# Fitting a minibinder against a RusA family nuclease

A lone tryptophan sits in the tail of this target, on a loop close to a β-strand whose edge is open for pairing. The target is a RusA family crossover junction endodeoxyribonuclease from Bacteroidales, and the binder is an 80-residue minibinder. Every structure and outcome here is computed from a model of the interface, and none is measured.

Target sequence: MINFILNKRPLSYNSADPAKKKRYKAELVSSCQRKYKRKLKPYTSEHLYGLVYYFFRENLSLDADNLSKPVWDSLNGVLYGDDSQIITRSIIAIDLNQYDVNLIDFSGLDGETIVDIVNSVFTEKHTLYIECGLVNNNMWIFNLEENANRL

Starting binder: RTLPIRYSMPSPGILRVEVRAPNGETVTVDLDLASETASPNRADVDYRFEIDDDGFRLQLTFNLDGQRITIYLEPRRLSQ

Predicted complex (target, then binder):
């Protein structure tokens, strides 16, 4: 599993020009490499999940699918060979102006990661927690044709 | 690693999505793939559900402790 934090307002796919996309990629990659350095081992051909927690203190209307694509496009060729390897993508967006971060259930994360998230959300208006890992047996891979034949 | 999102098929043609809300509660949505409808286990869940050739997109918006939470899921079909 690869995870890291970026303290930045996420880029929206519909409003980004090429220069903004390039800077966003550089910041995402730099944040990941700063955490892992030479220990970063990209995935090769495995099926992956992509998870983003977005914590924010800003009055804005979210279109979450426009926030997802720039993250995984930016990490293509860095964390994995092809973003088609990511078979499920998710964003959980939380408005911290109206929600106590201490009430959030971070089950399944190690204590150091939880501390890093909490420290970031207390000091920053925008926190992206980004996680990429192998799909497990609890994740069902969607296949309409196979499932339609299993009546 | 325990993920906040789980997929299962409780019966043919029904895809169940379980999402752990930030307060630890589970929001469950059953997706009827033939009728393209979603059935959340809570009446206060607004949803957008779209099926396409590569999988589906599901956005859930609901109030939790008086606050709005938005969850977006995009599972993709494996090729071939």
């Amino acid at each position: 599993m690869i995870n890291f934090i970026l303290n930045k307002r996420p880029l929206s796919y519909n409003s980004a020009d090429p220069a903004k996309k390039k800077r966003y990629k550089a910041e995402l990659v730099s944040s990941c490499q700063r955490k892992y350095k030479r220990k970063l081992k990209p995935y090769t051909s495995e099926h992956l999940y992509g998870l983003v927690y977005y914590f924010f203190r800003e009055n804005l209307s979210l279109d979450a699918d426009n926030l997802s694509k720039p993250v995984w496009d930016s990490l293509n060729g860095v964390l994995y060979g092809d973003d088609s390897q990511i078979i499920t993508r998710s964003i959980i967006a939380i408005d911290l102006n109206q929600y106590d971060v201490n009430l959030i259930d971070f089950s399944g994360l190690d204590g150091e990661t939880i501390v890093d998230i909490v420290n970031s959300v207390f000091t920053e208006k925008h926190t992206l927690y980004i996680e990429c890992g192998l799909v497990n047996n609890n994740m069902w891979i969607f296949n309409l044709e196979e499932n339609a034949n299993r009546l | 690693r325990t993920l906040p999102i789980r997929y299962s098929m409780p019966s043919p043609g029904i895809l169940r999505v379980e999402v752990r809300a930030p307060n630890g509660e589970t929001v469950t949505v059953d997706l009827d793939l033939a009728s393209e409808t979603a059935s959340p286990n809570r009446a206060d869940v607004d949803y957008r559900f779209e099926i396409d050739d590569d999988g589906f997109r599901l956005q859930l918006t609901f109030n939790l402790d008086g606050q709005r939470i938005t969850i977006y899921l995009e599972p993709r079909r494996l090729s071939q």

The binder's seventh strand starts out paired with the target's I87 to A93, while neighbouring binder residues reach the tryptophan, W140. Each trial mutates the best design so far, called the parent, and is compared with it. Mutations always refer to the binder.

## What do R6N, Y7L and L64K do?

This variant underperforms badly in silico. In the parent's first strand, R6 rests on the target's N138, and Y7 hydrogen-bonds to the target's T88 while lying against W140. Neither replacement keeps a steady contact, and K64 loses a faint touch on the target's Y99. The binder shifts, pulling its L33 off the target's F142 and L144. Losing so much nonpolar contact probably hurts, and the parent stays.

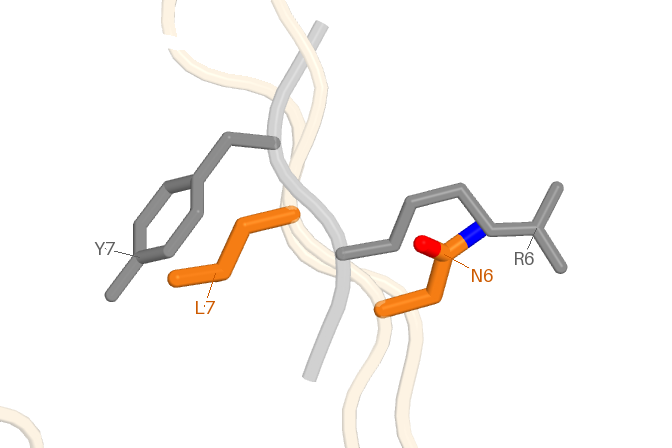
Y7L and R6N, with the old binder laid onto the new pose, old side chains gray and new ones orange; target residues, blue in these close-ups, are too distant to be drawn. Throughout, dashed lines are the polar contacts of just the one model drawn; the discussion ignores those that don't recur across predictions.

## How does the binder take G55I, Q67H, Y72K and R77V?

Predicted binding is sharply reduced, and the model cannot place the variant reliably. In the parent, Q67 meets the target's Q98 and Y99, Y72 covers its A64, D65 and S68, and R77 forms a salt bridge with its E145. G55 has no steady partner. Trading the Y72 ring for a flexible charge is a plausible cause, but four simultaneous mutations leave the blame open.

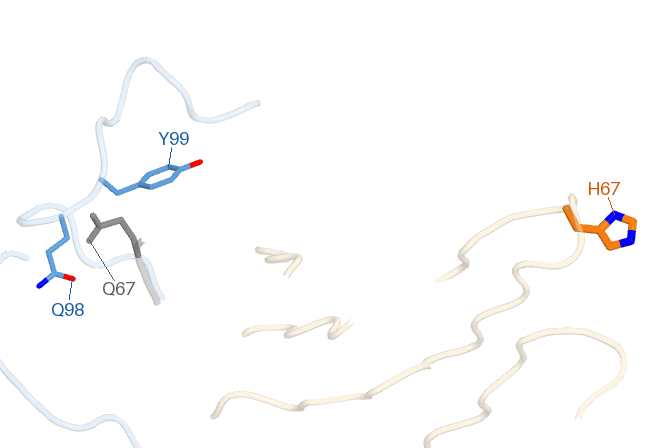
Q67H laid onto the parent's pose, beside the target's Q98 and Y99.

## What comes of R1G and Q67N?

Predicted binding is essentially unchanged, so the parent is kept. Glycine gives up the salt bridge from R1 to the target's E131, although the binder's T2 picks up a hydrogen bond there. The shorter N67 still bonds to the backbone of the target's Q98 and adds a bond to that of Y99. The terminal salt bridge looks replaceable.

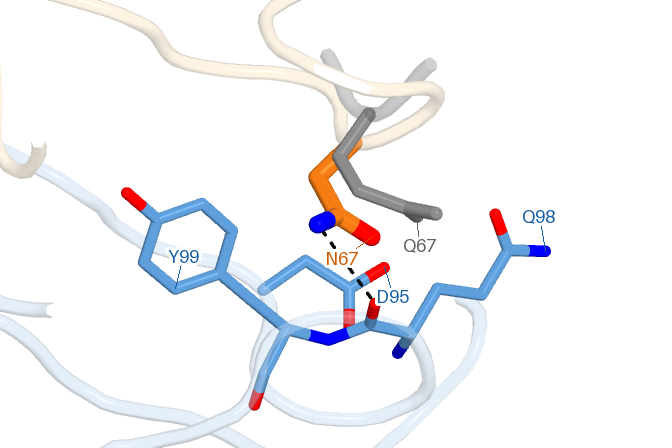
Q67N with the target's D95, Q98 and Y99.

## What happens with R1Q, Q59K and L78K?

The design ranks far lower, with no dependable pose. Since R1 has just been removed at little cost, suspicion falls on the lysines. One replaces Q59, which skims the target's D63 to D65. The other replaces L78, which nestles against the target's H47 and I87, where a charge would be a poor substitute for a hydrocarbon.

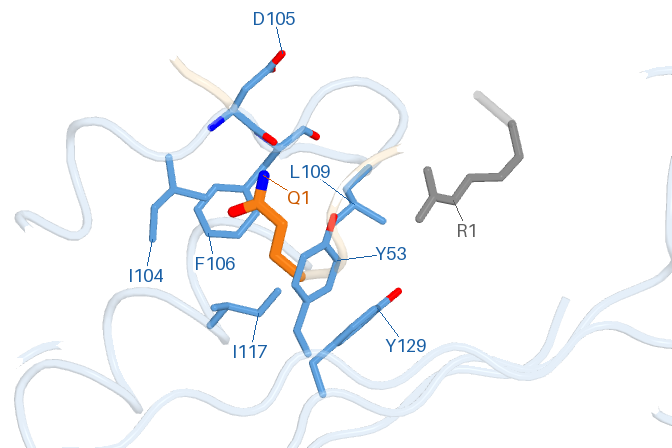
R1Q laid onto the parent's pose, near the target's Y53, I104, D105, F106, L109, I117 and Y129.

## Where do L33F, Q67A and P75Q lead?

Predicted affinity increases greatly, and this becomes the parent. P75, in the pairing strand, only brushes the target's I87 and T88, whereas Q75 hydrogen-bonds to both. Removing proline also restores a backbone NH, which generally suits a strand. F33 keeps the leucine's partners, the target's F142 and L144, and A67 stays against its Q98 and Y99 without the old hydrogen bond. Q75 offers the clearest explanation, though it is not tested alone.

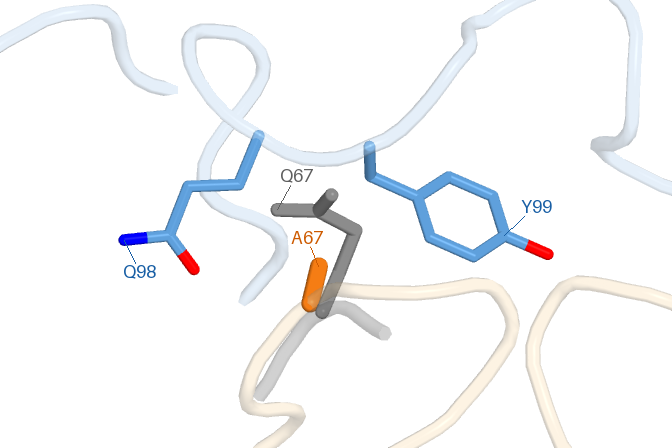
Q67A beside the target's Q98 and Y99.

## How do F56K, G66M and A67F fare?

This variant is less likely to bind, by the model. The small A67 fits against the target's Q98 and Y99, but the much larger F67 only grazes Y99. M66 finds no steady partner, and K56 swaps a faint contact with the target's F142 for one with L144. Added bulk around positions 66 and 67 may spoil a close fit.

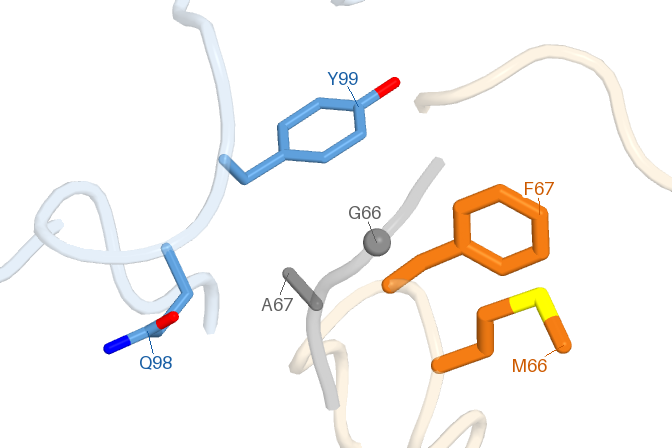
A67F and G66M with the target's Q98 and Y99.

## What is the effect of R1H, P12A, E74D and R76Q?

The variant ranks level with the parent and is not carried forward. H1 replaces the salt bridge to the target's E131 with a hydrogen bond, and position 12 remains marginal. D74 and Q76 keep their backbone bonds to the target's R89 and I87. Strand pairing uses main-chain atoms, which probably explains why these side chains can change.

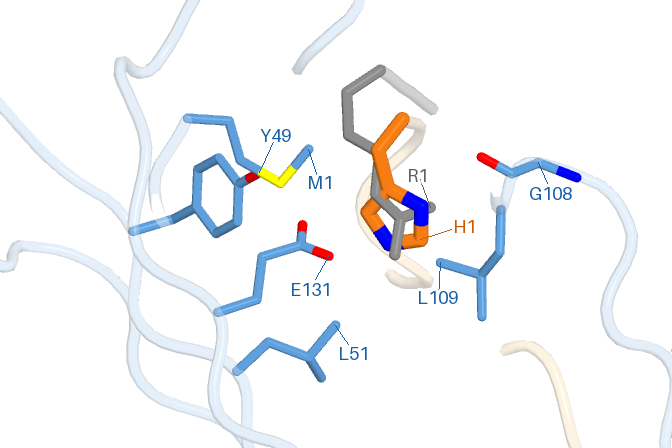
R1H among the target's M1, Y49, L51, G108, L109 and E131.

## What do R48I, F56W and Y72F change?

Predicted affinity holds about steady, and the parent stays. I48 gives up salt bridges to the target's D63 and D65, while W56 settles more fully on its F142. F72 still covers the target's A64 and D65 and keeps the backbone bond to I91. The tyrosine hydroxyl and the salt bridges both seem dispensable, unless the larger ring at 56 is compensating.

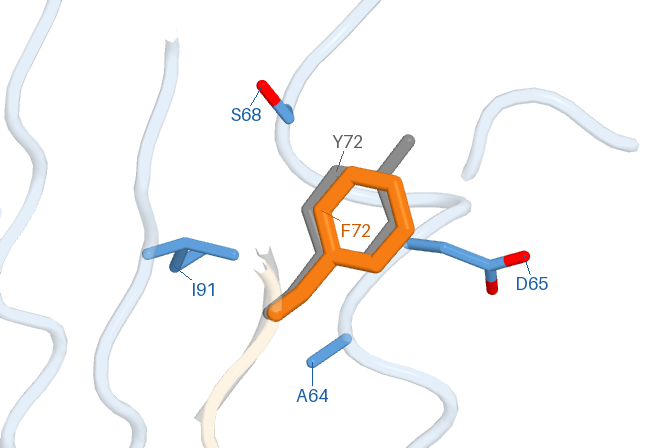
Y72F against the target's A64, D65, S68 and I91.

## How does the interface respond to L3V and A67V?

Predicted affinity decreases. L3, in the N-terminal loop, lies on the target's Y49 and M139, but the shorter valine meets Y53 instead. The pose moves, and the binder's P4 leaves the target's L51 and I92. V67 keeps the alanine's partners, so the displaced N-terminus is the more visible suspect.

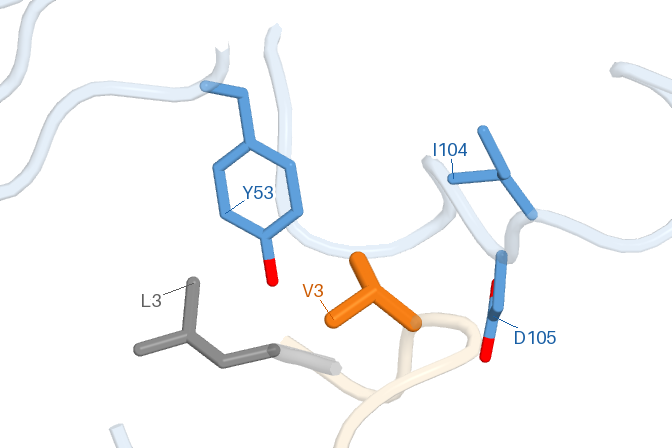
L3V, with the old binder laid onto the new pose, near the target's Y53, I104 and D105.

## What follows from P4V and T70V?

There is no clear change in predicted binding, and neither mutation is kept. V70 preserves the backbone bond to the target's A93 and adds contact with L62. V4 loses the proline's hold on the target's L51 and I92, barely reaching D105. As the pose shifts, the binder's L3 leaves the target's Y49 and pairs with the backbone of L103, so gains and losses may cancel.

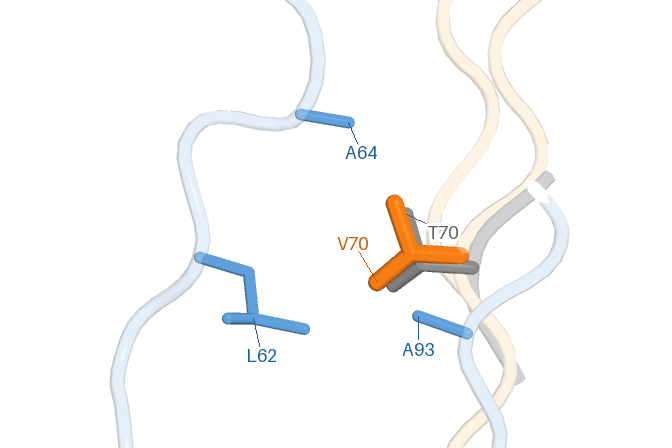
T70V with the target's L62, A64 and A93.

## How do P4S and I51V play out?

The pair outperforms the parent in silico and is adopted. Position 51 has no steady target contact before or after. S4 leaves the proline's site on the target's L51 and I92 to sit against D105, and the binder's T2 and L3 line up along the target's L103 to D105, with L3 making backbone bonds. P4V causes a similar move without a gain, so removing proline is not the whole story. Serine may suit the aspartate better, or V51 may help indirectly.

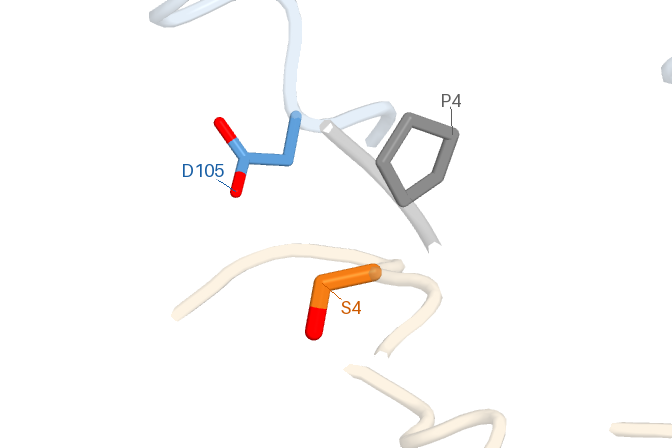
P4S beside the target's D105, with the old binder laid onto the new pose.

## What about L3V, L73E, Q75Y and R77H?

Together they rank far lower. L3 now lies on the target's Y99 and I104 and bonds to the backbone of L103 and D105, all of which V3 loses. Y75 retains the target's T88 and F142 but drops the glutamine's contact with W140 and its bond to the M139 backbone. H77 lets go of the target's L144. E73 gains a hydrogen bond to the target's S90, apparently too little to offset these losses.

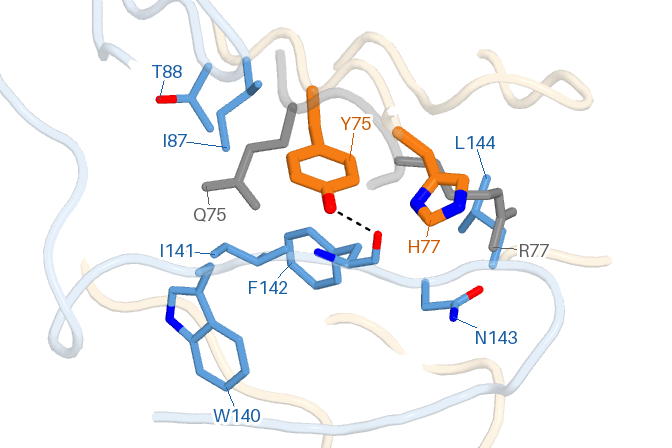
Q75Y and R77H with the target's I87, T88 and W140 to L144.

## What results from L15F, F33Y, L73T and E74Q?

The model finds this variant much less likely to bind. F15 moves from the target's F142 to I141, and Y33 only skims those two, whereas F33 rests on L144. T73 adds hydrogen bonds to the target's R89 and S90, while Q74 keeps its backbone bond to R89 but loses one to T88. As with E73, a polar residue replaces a leucine near the target's F142, perhaps disturbing nonpolar packing that new hydrogen bonds cannot repay.

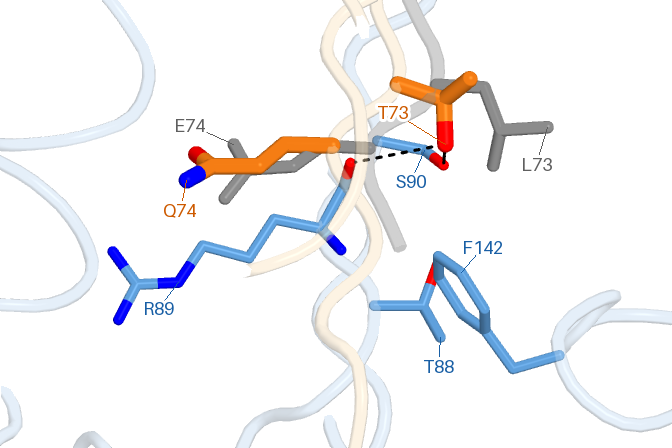
E74Q and L73T beside the target's T88, R89, S90 and F142.

## What do Y72I, Q75M and Q80G bring?

Predicted binding falls steeply. Y72 spreads across the target's A64, D65, S68 and I91, but I72 keeps only A64 and the backbone bond to I91. M75 has the same neighbours as glutamine, yet its side chain cannot make the same hydrogen bond to the target's M139 backbone. Position 80 has no steady contact either way. Both the lost ring and the lost amide are likely contributors.

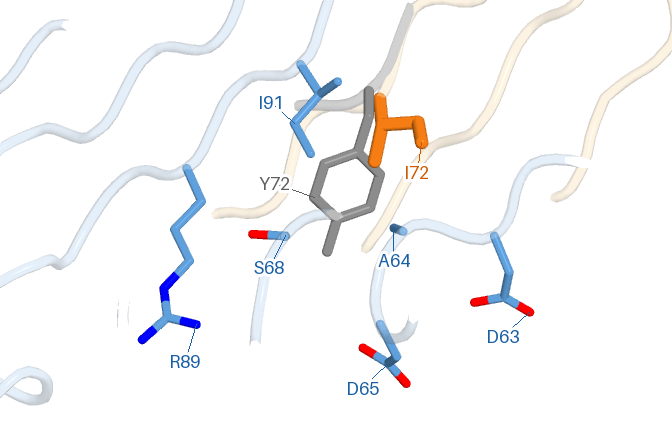
Y72I with the target's D63, A64, D65, S68, R89 and I91.

## Where do R68E and L78H leave the design?

It underperforms the parent in silico, and the pose shifts. R68 pairs with the backbone of the target's D95, a bond that E68 loses, possibly because two acidic side chains repel. At the strand's other end, L78 fills a spot between the target's H47, I87 and W140, while the more polar H78 only brushes H47. Both ends of the paired strand thus lose contacts.

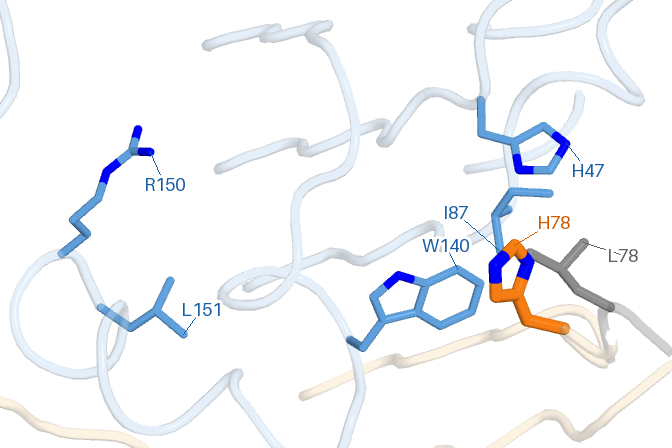
L78H near the target's H47, I87, W140, R150 and L151.

## How do T2K, R6H, M9K and R76F turn out?

Predicted binding is improved, and all four mutations are carried forward. K2 adds the target's I104 to the threonine's contacts and puts a positive charge near D105. H6 hydrogen-bonds to the target's N149, where R6 has no steady partner. F76 keeps the backbone bond to the target's I87 and lies on both I87 and R89, replacing an arginine that sat near that positive charge. K9 gives up the methionine's contact with the target's F142. The gain cannot be assigned to any single mutation.

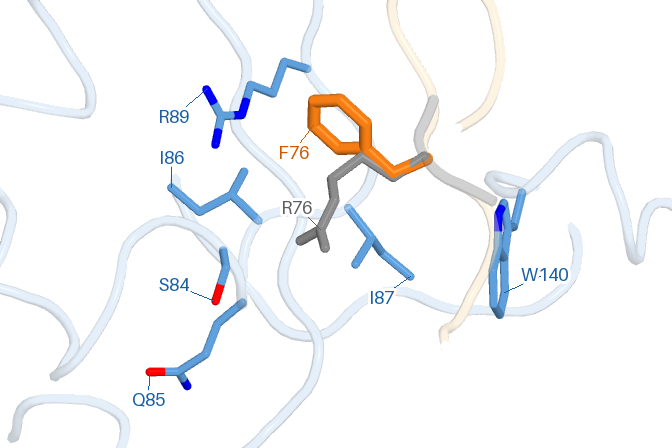
R76F with the target's S84, Q85, I86, I87, R89 and W140.

## What difference do R48D and L78V make?

The ranking stays about the same, as does the parent. D48 loses the salt bridge to the target's D63, while the binder's R57 forms one with the target's D65. V78 no longer reaches the target's W140 but holds H47 and I87, suggesting that a smaller aliphatic residue is enough here.

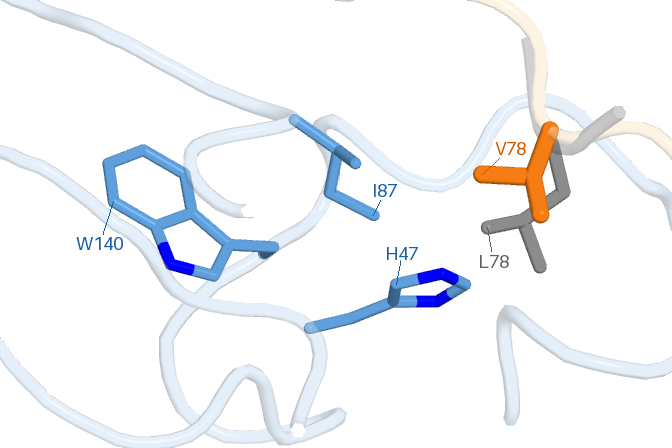
L78V beside the target's H47, I87 and W140.

## What happens with Y7D and R68Y?

Predicted affinity goes down. Y7 has only faint contacts by now, and D7 gains a hydrogen bond to the backbone of the target's W140. Y68 keeps the pairing with the target's D95 and leans against it. However, the pose shifts, separating the binder's L15 from the target's I141 and the binder's D65 from the target's Y99. The local contacts do not explain the drop, but these distant losses might.

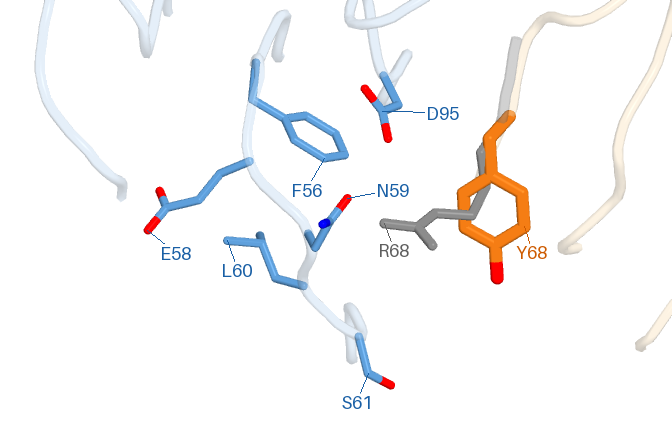
R68Y among the target's F56, E58, N59, L60, S61 and D95.

## What this target wants

The best design carries T2K, P4S, R6H, M9K, L33F, I51V, Q67A, P75Q and R76F. It ranks far higher than the start, and its predicted interface is confident.

Final binder: RKLSIHYSKPSPGILRVEVRAPNGETVTVDLDFASETASPNRADVDYRFEVDDDGFRLQLTFNLDGARITIYLEQFRLSQ

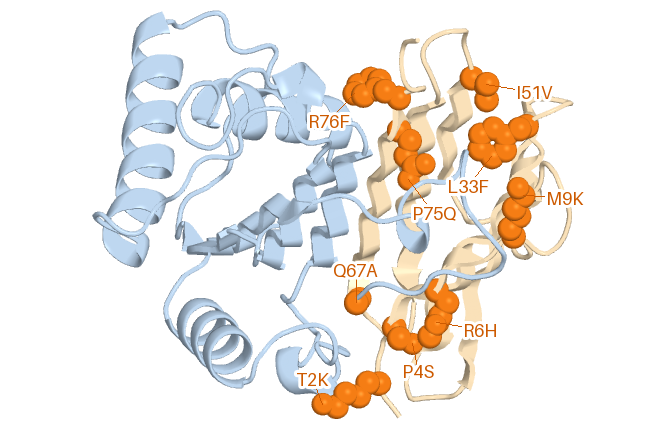
The final complex, with the target pale blue, the binder pale orange and side chains that differ from the start as orange spheres.

The predictions favor a binder strand whose positions 68, 70, 72, 74 and 76 pair with the backbone of the target's D95, A93, I91, R89 and I87. Along it, they favor an aromatic ring at 72 over the target's helix, a glutamine at 75 bonding to the target's T88 and tail, and a small residue at 67 beside the target's Y99. Position 78 suits leucine or valine, and 76 accommodates phenylalanine.

A second anchor comes from the binder's L3 and S4 along the target's L103 to D105, while nonpolar residues at binder positions 15, 33 and 56 cover the target's I141 and F142. Salt bridges from binder positions 1 and 48 appear optional.

The mutations to avoid, with the caveat that each arrives in company, are valine at 3, large rings at 67, loss of the arginine at 68, the ring at 72 or the amide at 75, and polar residues at 73 or 78.